Target, an orphan protein from Alteromonadales (possibly one domain of it): METTEITKAQLLALLTSWKLGEIDAEALQNWMVTHYDPPEVKIGTGEAEWTQEAMNIVMNEYEIAKIAKFRLDNAQYAIDFVNCIESNFNQTKHLFIQDGFSD

Starting binder, a nanobody: EVQLVESGGGLVQPGGSLRLSCAASGFIFSVYDMSWVRQAPGKGLEWVATISDDGDTTDYVDSVKGRFTISRDNAKKSLYLQMNSLRAEDTAVYYCAAAVNPRRLKDLDFHYRGQGTLVTVSS

This is the structural model for those sequences.
């Protein structure tokens, strides 16, 4: 079956698998590279605009960053950002961007 | 879906001015840092200027400082580049680009990039 969308639940399940050590950083990035393809693959259809944006940012960042810089111990920041609401979007975004990756 | 559409390019004589615009849609413009980048004929991509998501912080490549001004209007979801005192070396396709981290923009690692608008500076 051709993938036509990525749901919030699918992304959260993948991030949780990485947090728990069930997949490694290379597998995480390969998934992002494979599935981040808007508009052909829709992201977060039906979710609030802020959730859709957070999903896009998380997928883009893990797609483009070097895997050596992914911080497993802060994987929860990605999960929190995907679960954001408008009022905490900026806070959760900044935690993810600043501390989800090493310098 | 996501679109960044540049406009305002054209032919101008050395010393002239142009104002580039970039219209954004399909994403929350106000939460992205924005840049102008350019590609001269036969050359690689070069970072030109960056503006923070709130518009408060700007940075420029040395060769355009004092001549170019980046600005944005979050209500209109638009990015601008005012180019004054244009030189032949400014000839390039100019692209607007978006990312969530200033380091990404200077490293040319964009979340989104437009199709470009051609600026030709020639006498």
């Amino acid at each position: 079956m051709e993938t036509t969308e990525i749901t919030k639940a699918q992304l959260l399940a993948l991030l949780t698998s990485w947090k728990l050590g069930e997949i490694d950083a290379e597998a995480l990035q390969n998934w992002m590279v494979t599935h981040y393809d808007p508009p052909e693959v829709k992201i977060g259809t039906g979710e609030a605009e802020w959730t859709q944006e957070a999903m896009n940012i998380v997928m883009n960042e893990y797609e483009i960053a070097k895997i050596a810089k992914f911080r497993l111990d802060n994987a929860q920041y990605a999960i929190d950002f995907v679960n954001c609401i408008e009022s905490n979007f900026n806070q959760t975004k900044h935690l993810f961007i600043q501390d989800g990756f090493s310098d | 879906e996501v679109q960044l559409v540049e406009s305002g390019g054209g032919l101008v004589q050395p010393g002239g001015s142009l104002r580039l615009s970039c219209a954004a849609s399909g994403f929350i413009f106000s939460v992205y840092d924005m840049s102008w980048v350019r590609q001269a004929p036969g050359k690689g991509l070069e970072w030109v200027a960056t503006i923070s998501d709130d518009g408060d912080t700007t940075d420029y490549v040395d060769s355009v400082k004092g001549r170019f001004t980046i600005s944005r209007d979050n209500a209109k979801k638009s990015l601008y580049l005012q180019m004054n005192s244009l030189r032949a070396e400014d000839t390039a396709v100019y692209y607007c680009a978006a990312a969530v981290n200033p380091r990404r923009l200077k490293d040319l690692d964009f979340h989104y990039r437009g199709q470009g608008t051609l600026v030709t500076v020639s006498s």

The site is largely helical. It mixes hydrophobic target residues (W50, I57, I64, F89, I97) with charged ones (E49, E53, E61, K93). The nanobody's CDR1 loop lies against the target's W50, E53 and F89, CDR2 reaches K93, and CDR3 covers I57, E61, I64 and I97. Residues are numbered sequentially along each chain, not by an antibody scheme, and all mutations are in the binder.

Every structure and outcome here comes from computation, not from an experiment.

## Candidate 1: L108G/D109N

What happens when L108G/D109N removes a hydrophobic side chain and a negative charge from CDR3?

Prediction: The candidate scores above the starting design and becomes the best design so far. Position 108 has no lasting contact with the target in either form, and position 109 only grazes the target's I64 before and after. The contacts do not explain the gain, and neither mutation can be credited alone.

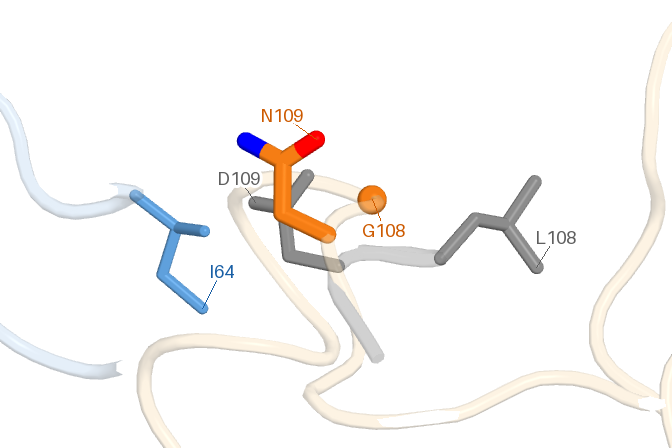
L108G/D109N near the target's I64, with old side chains in gray, new ones in orange and the target residue in blue. Here and below, any dashes link polar atoms that lie close in one sampled model; the discussion ignores those that don't recur across predictions.

## Candidate 2: A99G/V100M

How does A99G/V100M fare, with a glycine and a longer hydrophobic side chain in CDR3?

Prediction: The pair is predicted to strengthen binding and is carried forward. V100 lies against the target's I57, E61 and I97, whereas M100 trades E61 for K93. Flexible methionine may fit better between the isoleucines and the lysine's hydrocarbon stem. Position 99 makes no stable contact, though glycine could alter the loop's shape. The gain comes even though the binder's N101 leaves the target's I97, and its R104 leaves the target's I64 and A65.

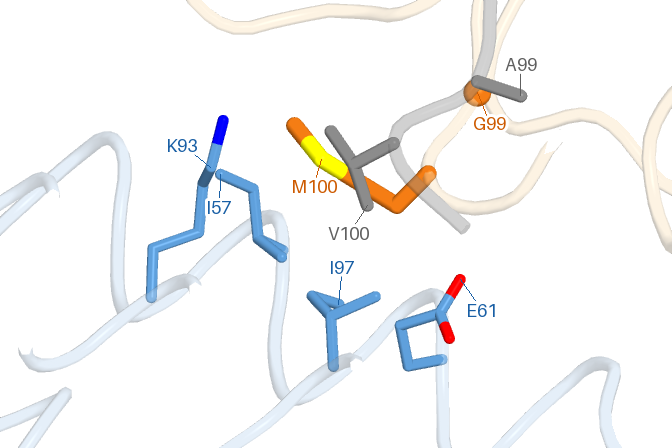
A99G/V100M with the target's I57, E61, K93 and I97.

## Candidate 3: Y32F

Y32F takes the hydroxyl off a CDR1 ring. What follows?

Prediction: The candidate scores far below the best design so far. The ring still rests on the target's E53 and I57, but the hydrogen bond to E53 is gone, as is a salt bridge from the binder's R103 to the target's D103. The carboxylate of E53 probably needs a hydrogen-bond donor when a ring covers it.

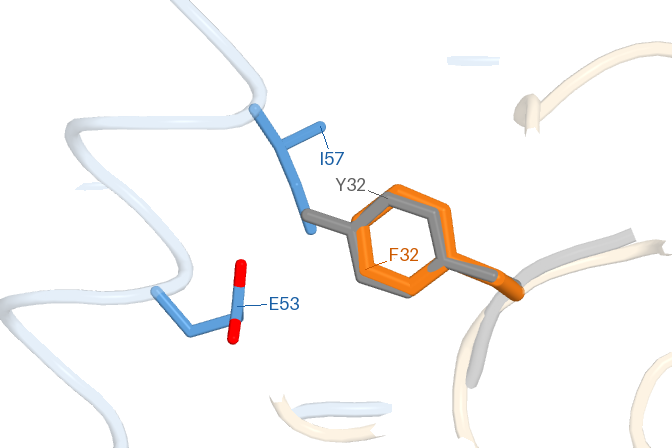
Y32F beside the target's E53 and I57.

## Candidate 4: R104S/Y112D

What if R104S/Y112D shortens two CDR3 side chains and makes the loop more negative?

Prediction: The predicted effect is strongly negative. Beforehand, R104 forms a salt bridge with the target's E61, and Y112 hydrogen-bonds to the target's Y36. The variant cannot be placed reliably, so its contacts are unknown. Losing either interaction could matter, as could adding an acid near an acidic surface.

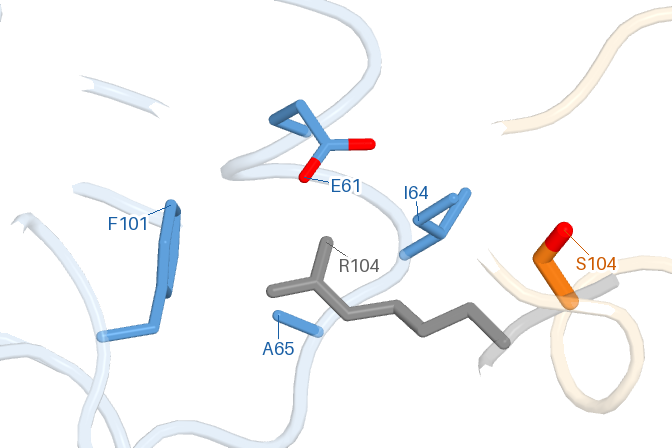
R104S, overlaid on the earlier pose, with the target's E61, I64, A65 and F101.

## Candidate 5: R104K/H111R

R104K/H111R swaps one basic residue for another and turns a CDR3 histidine into arginine. How does the design respond?

Prediction: It underperforms badly in silico, and no dependable binding pose emerges. H111 nestles against the target's I57, N60 and E61 and hydrogen-bonds to E61, which is also R104's partner. Both replacements are positive, which suggests that this glutamate needs the right geometry as well as an opposite charge.

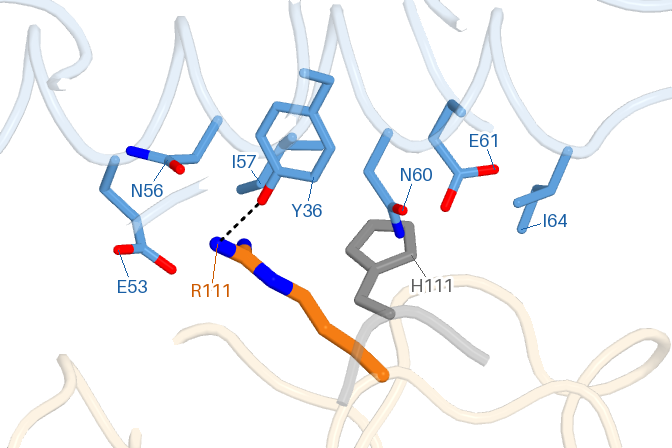
H111R amid target residues including I57, N60 and E61.

## Candidate 6: I28R/R104F

What comes of I28R/R104F, which adds a charge to CDR1 and removes one from CDR3?

Prediction: These mutations are predicted to weaken binding greatly, leaving the binder's position uncertain. I28 sits against the target's E49, W50 and E53, with a backbone hydrogen bond to E53. Arginine could in principle pair with those glutamates, but it may cover W50 less well. Phenylalanine, meanwhile, cannot make R104's salt bridge to the target's E61.

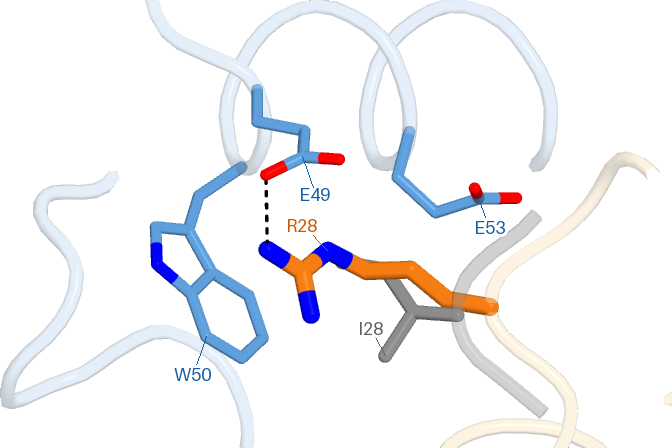
I28R with the target's E49, W50 and E53.

## Candidate 7: F27Y/R104K

F27Y/R104K keeps an aromatic residue in CDR1 and a basic one in CDR3. What is the effect?

Prediction: The candidate scores far below the best design so far and has no trustworthy pose. F27 only brushes the target's E53, while R104 pairs with the target's E61. Lysine may lack the reach and broad hydrogen-bonding group of arginine, but the new hydroxyl at 27 could also be responsible.

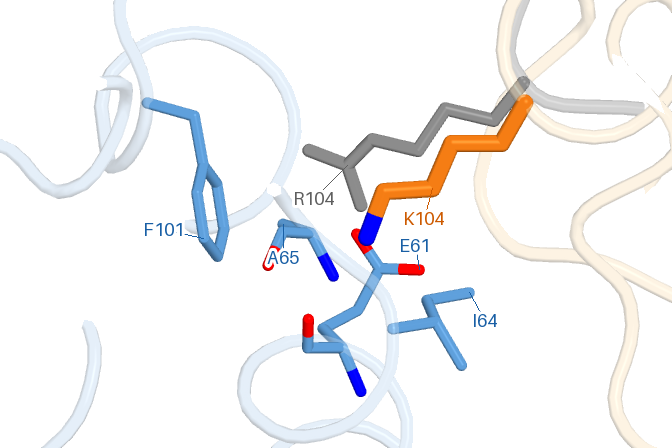
R104K, placed on the earlier pose, near the target's E61, I64, A65 and F101.

## Candidate 8: V31I/M100L

Does reshaping two hydrophobic side chains with V31I/M100L help or hurt?

Prediction: The predicted effect is negative and large, and the complex is no longer modelled with confidence. V31 touches the target's F89, and its backbone hydrogen-bonds to the target's K93. M100 meets that same lysine, along with the target's I57 and I97. The fit here may be too close for a bigger residue at 31 or a branched one at 100.

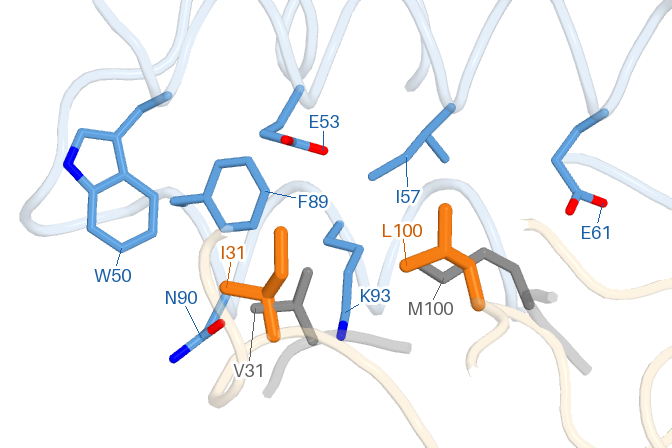
V31I/M100L among target residues including I57, F89 and K93.

## Candidate 9: H111V

What does a small hydrophobic residue do in CDR3, as in H111V?

Prediction: This mutation is predicted to weaken binding sharply, and no reliable pose is found. Valine cannot make histidine's hydrogen bond to the target's E61, and it offers less surface to the target's I57 and N60. With nothing else changed, the loss traces to position 111, though bonding and shape cannot be separated.

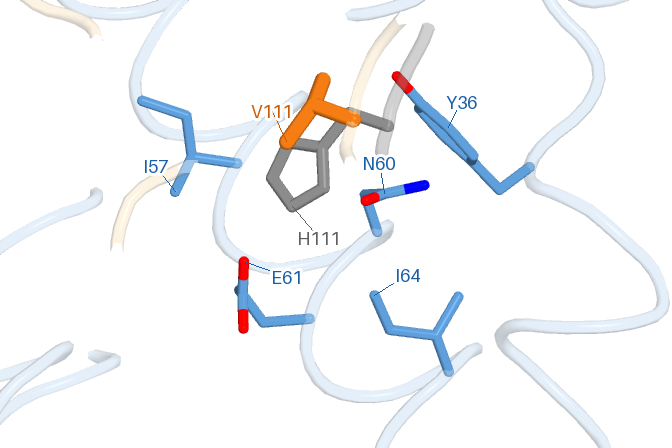
H111V with the target's Y36, I57, N60, E61 and I64.

## Candidate 10: R104E/Y112W

R104E/Y112W reverses a charge and enlarges a ring in CDR3. Where does that leave the design?

Prediction: It scores far below the best design so far. The salt bridge to the target's E61 disappears, and E104 only skims the target's K69. W112 leans on the target's Y36 without tyrosine's hydrogen bond. Repulsion from E61 is plausible, but either lost interaction may contribute.

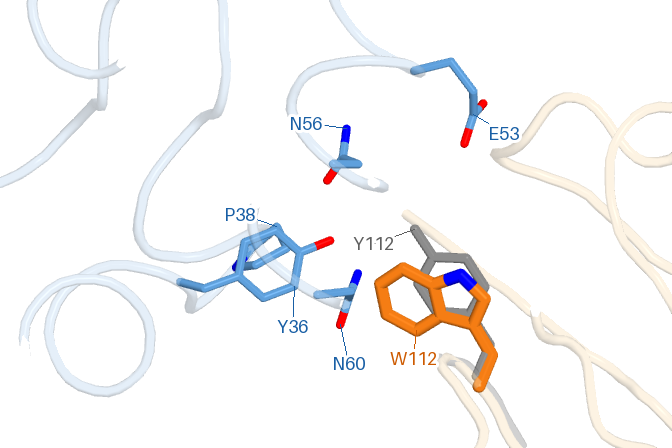
Y112W with target residues including Y36, P38 and N60.

## Candidate 11: V31I/Y112W

What if V31I/Y112W adds bulk to both CDR1 and CDR3?

Prediction: The candidate underperforms by a wide margin in silico, with no clear placement on the target. Isoleucine may crowd valine's spot beside the target's F89 and K93, or tryptophan may forfeit the hydrogen bond to the target's Y36. Each mutation has appeared in another losing pair, but neither is tested alone.

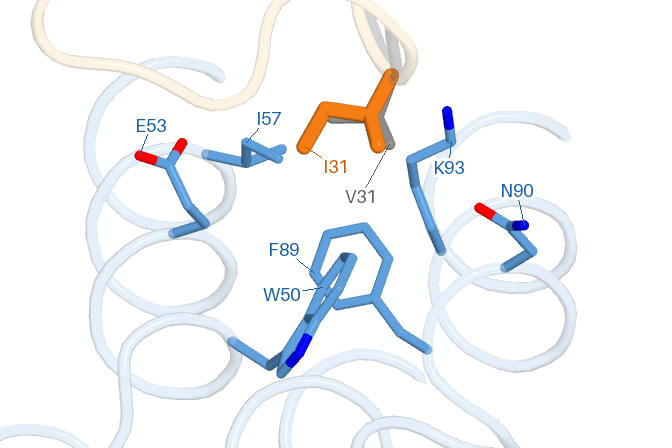
V31I near target residues including W50, F89 and K93.

## Candidate 12: Y32A/R104K

How does Y32A/R104K fare, removing a CDR1 ring and shortening a basic CDR3 side chain?

Prediction: The pair is predicted to weaken binding severely, and the binder adopts a different pose. Position 32 leaves the target's E53 and I57 for I64. Position 104 leaves the target's E61 to touch V33, hydrogen-bond to the backbone of Y36 and form a salt bridge with E63. These new contacts apparently do not make up for the original arrangement.

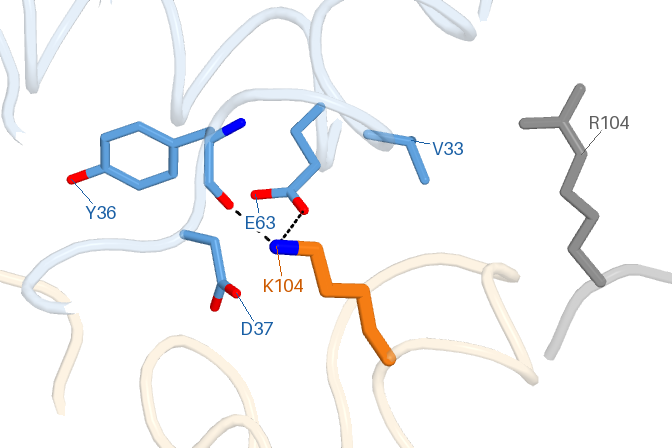
R104K, with the two binders superimposed, beside the target's V33, Y36, D37 and E63.

## Candidate 13: M100K

M100K keeps a long, flexible side chain in CDR3 but gives it a charge. What results?

Prediction: The predicted effect is strongly negative, and the variant's pose is unresolved. Methionine lies among the target's I57, K93 and I97. Lysine there would probably bury a charge against the isoleucines and bring it close to another positive residue.

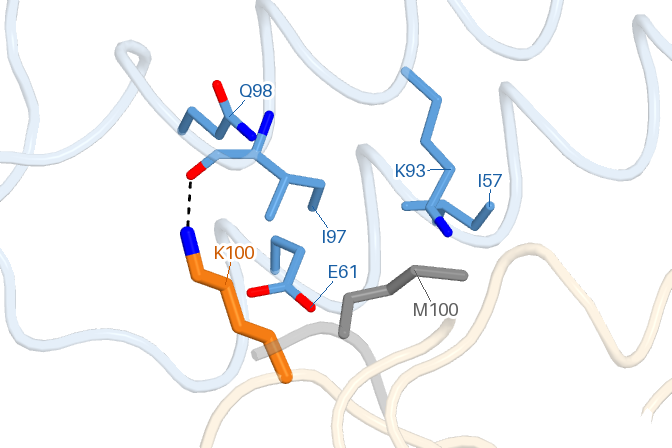
M100K with the target's I57, E61, K93, I97 and Q98.

## Candidate 14: N109L

What happens when N109L makes a polar CDR3 residue at the interface's edge hydrophobic?

Prediction: The candidate outperforms the best design so far in silico and takes its place. Like asparagine, leucine makes only glancing contact with the target's I64, and the binder's R103 loses its salt bridge to the target's D103. A nonpolar neighbor may suit I64, but the contacts offer no clear explanation.

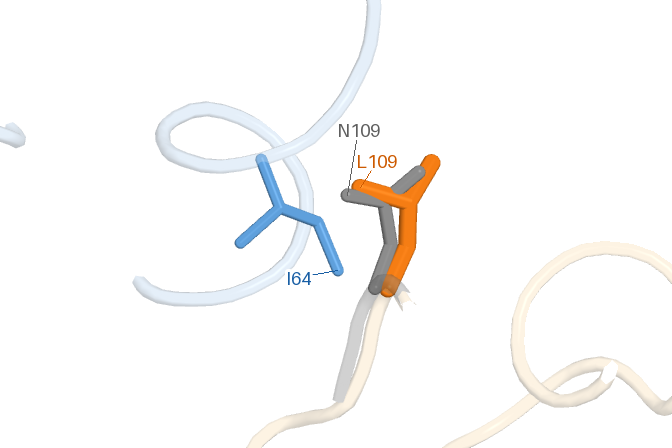
N109L beside the target's I64.

## Candidate 15: H111F

How does a larger, nonpolar ring compare with histidine in H111F?

Prediction: It scores below the best design so far. F111 keeps contact with the target's I57, N60 and E61 and reaches I64, but loses the hydrogen bond to E61. Elsewhere, the binder's R103 regains the target's D103, and its Y112 hydrogen-bonds to the target's N60. The drop is milder than with valine, suggesting that a ring preserves the packing while added contacts do not replace the bond to E61.

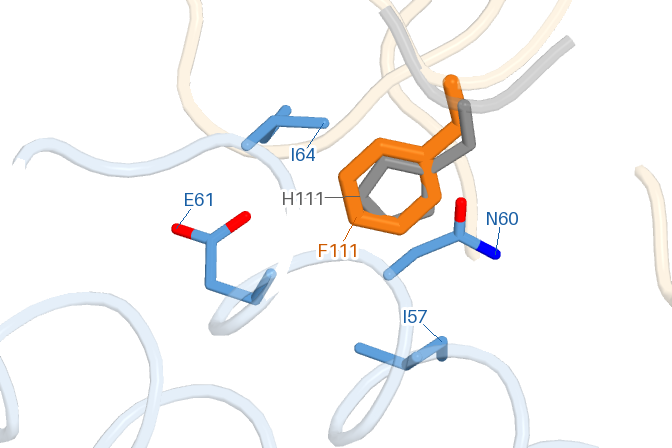
H111F with the target's I57, N60, E61 and I64.

## Candidate 16: M100V/L109D

What if M100V/L109D restores two starting residues while the binder's G99 and G108 stay?

Prediction: The reversal is predicted to weaken binding greatly. V100 again touches the target's E61 instead of K93, keeping I57 and I97, and D109 still only grazes the target's I64. This suggests that the glycines alone do not account for the earlier gains, and that position 100, position 109 or both matter.

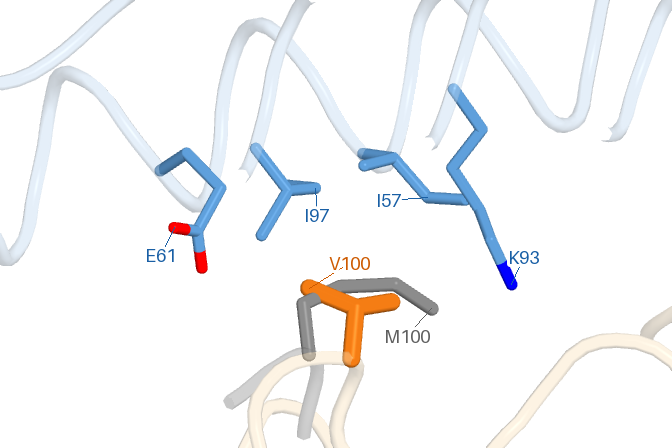
M100V with the target's I57, E61, K93 and I97.

## Candidate 17: I28Y/H111W

I28Y/H111W puts large aromatic residues into CDR1 and CDR3. What do they do?

Prediction: The candidate underperforms heavily in silico and cannot be positioned with confidence. Tyrosine may not fit where I28 meets the target's E49, W50 and E53. Tryptophan can donate a hydrogen bond, but may be too large to reach the target's E61 as histidine does.

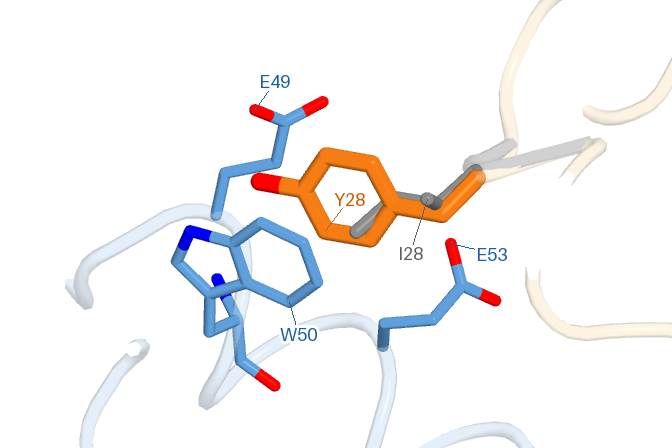
I28Y, overlaid on the earlier pose, with the target's E49, W50 and E53.

## Candidate 18: I28N/R104S

What is the effect of small polar residues in CDR1 and CDR3, as in I28N/R104S?

Prediction: The candidate scores far below the best design so far, and its pose is uncertain. Asparagine is probably a poorer partner than isoleucine for the target's W50, and serine cannot form a salt bridge with the target's E61. Either could explain the loss.

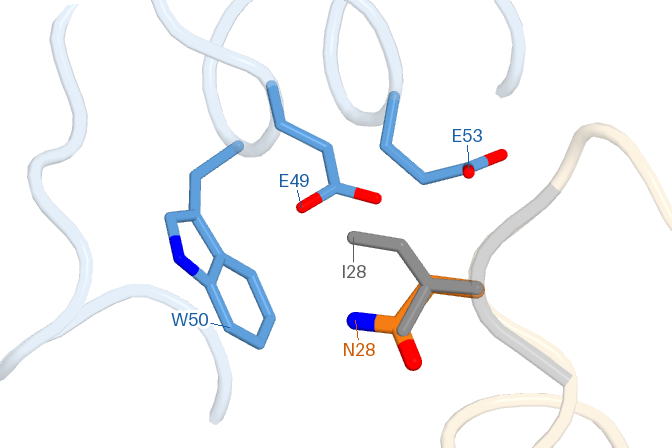
I28N, placed on the earlier pose, beside the target's E49, W50 and E53.

## The resulting design

The best design overall is candidate 14: EVQLVESGGGLVQPGGSLRLSCAASGFIFSVYDMSWVRQAPGKGLEWVATISDDGDTTDYVDSVKGRFTISRDNAKKSLYLQMNSLRAEDTAVYYCAAGMNPRRLKDGLFHYRGQGTLVTVSS

It carries A99G/V100M/L108G/D109L, scores far above the starting design and has a confidently predicted interface.

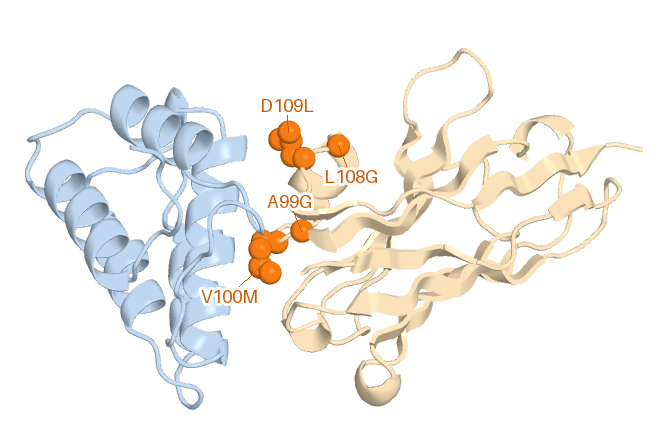
The whole complex, with the target in pale blue, the binder in pale orange and side chains that differ from the start as orange spheres.

## What this target wants from a binder

The predictions favor hydrophobic packing around the target's I57, together with polar partners for its E53 and E61. Single mutations give the clearest evidence. Binder position 32 favors tyrosine, whose hydroxyl bonds to the target's E53. Position 111 favors histidine, a compact ring that bonds to the target's E61. Position 100 favors uncharged methionine against the target's I57, K93 and I97.

Paired mutations give less direct support for keeping the binder's I28 on the target's W50, V31 on its F89, R104 paired with its E61 and Y112 bonded to its Y36. The binder's D53 forms a salt bridge with the target's K93 but is never varied. At the edge, leucine is favored at binder position 109, and the glycines at 99 and 108 are kept without separate evidence.

The predictions argue against removing the hydrogen-bonding groups at binder positions 32 and 111 or putting lysine at 100. More tentatively, they disfavor replacing R104, even with lysine, and adding bulk at 28, 31 or 112.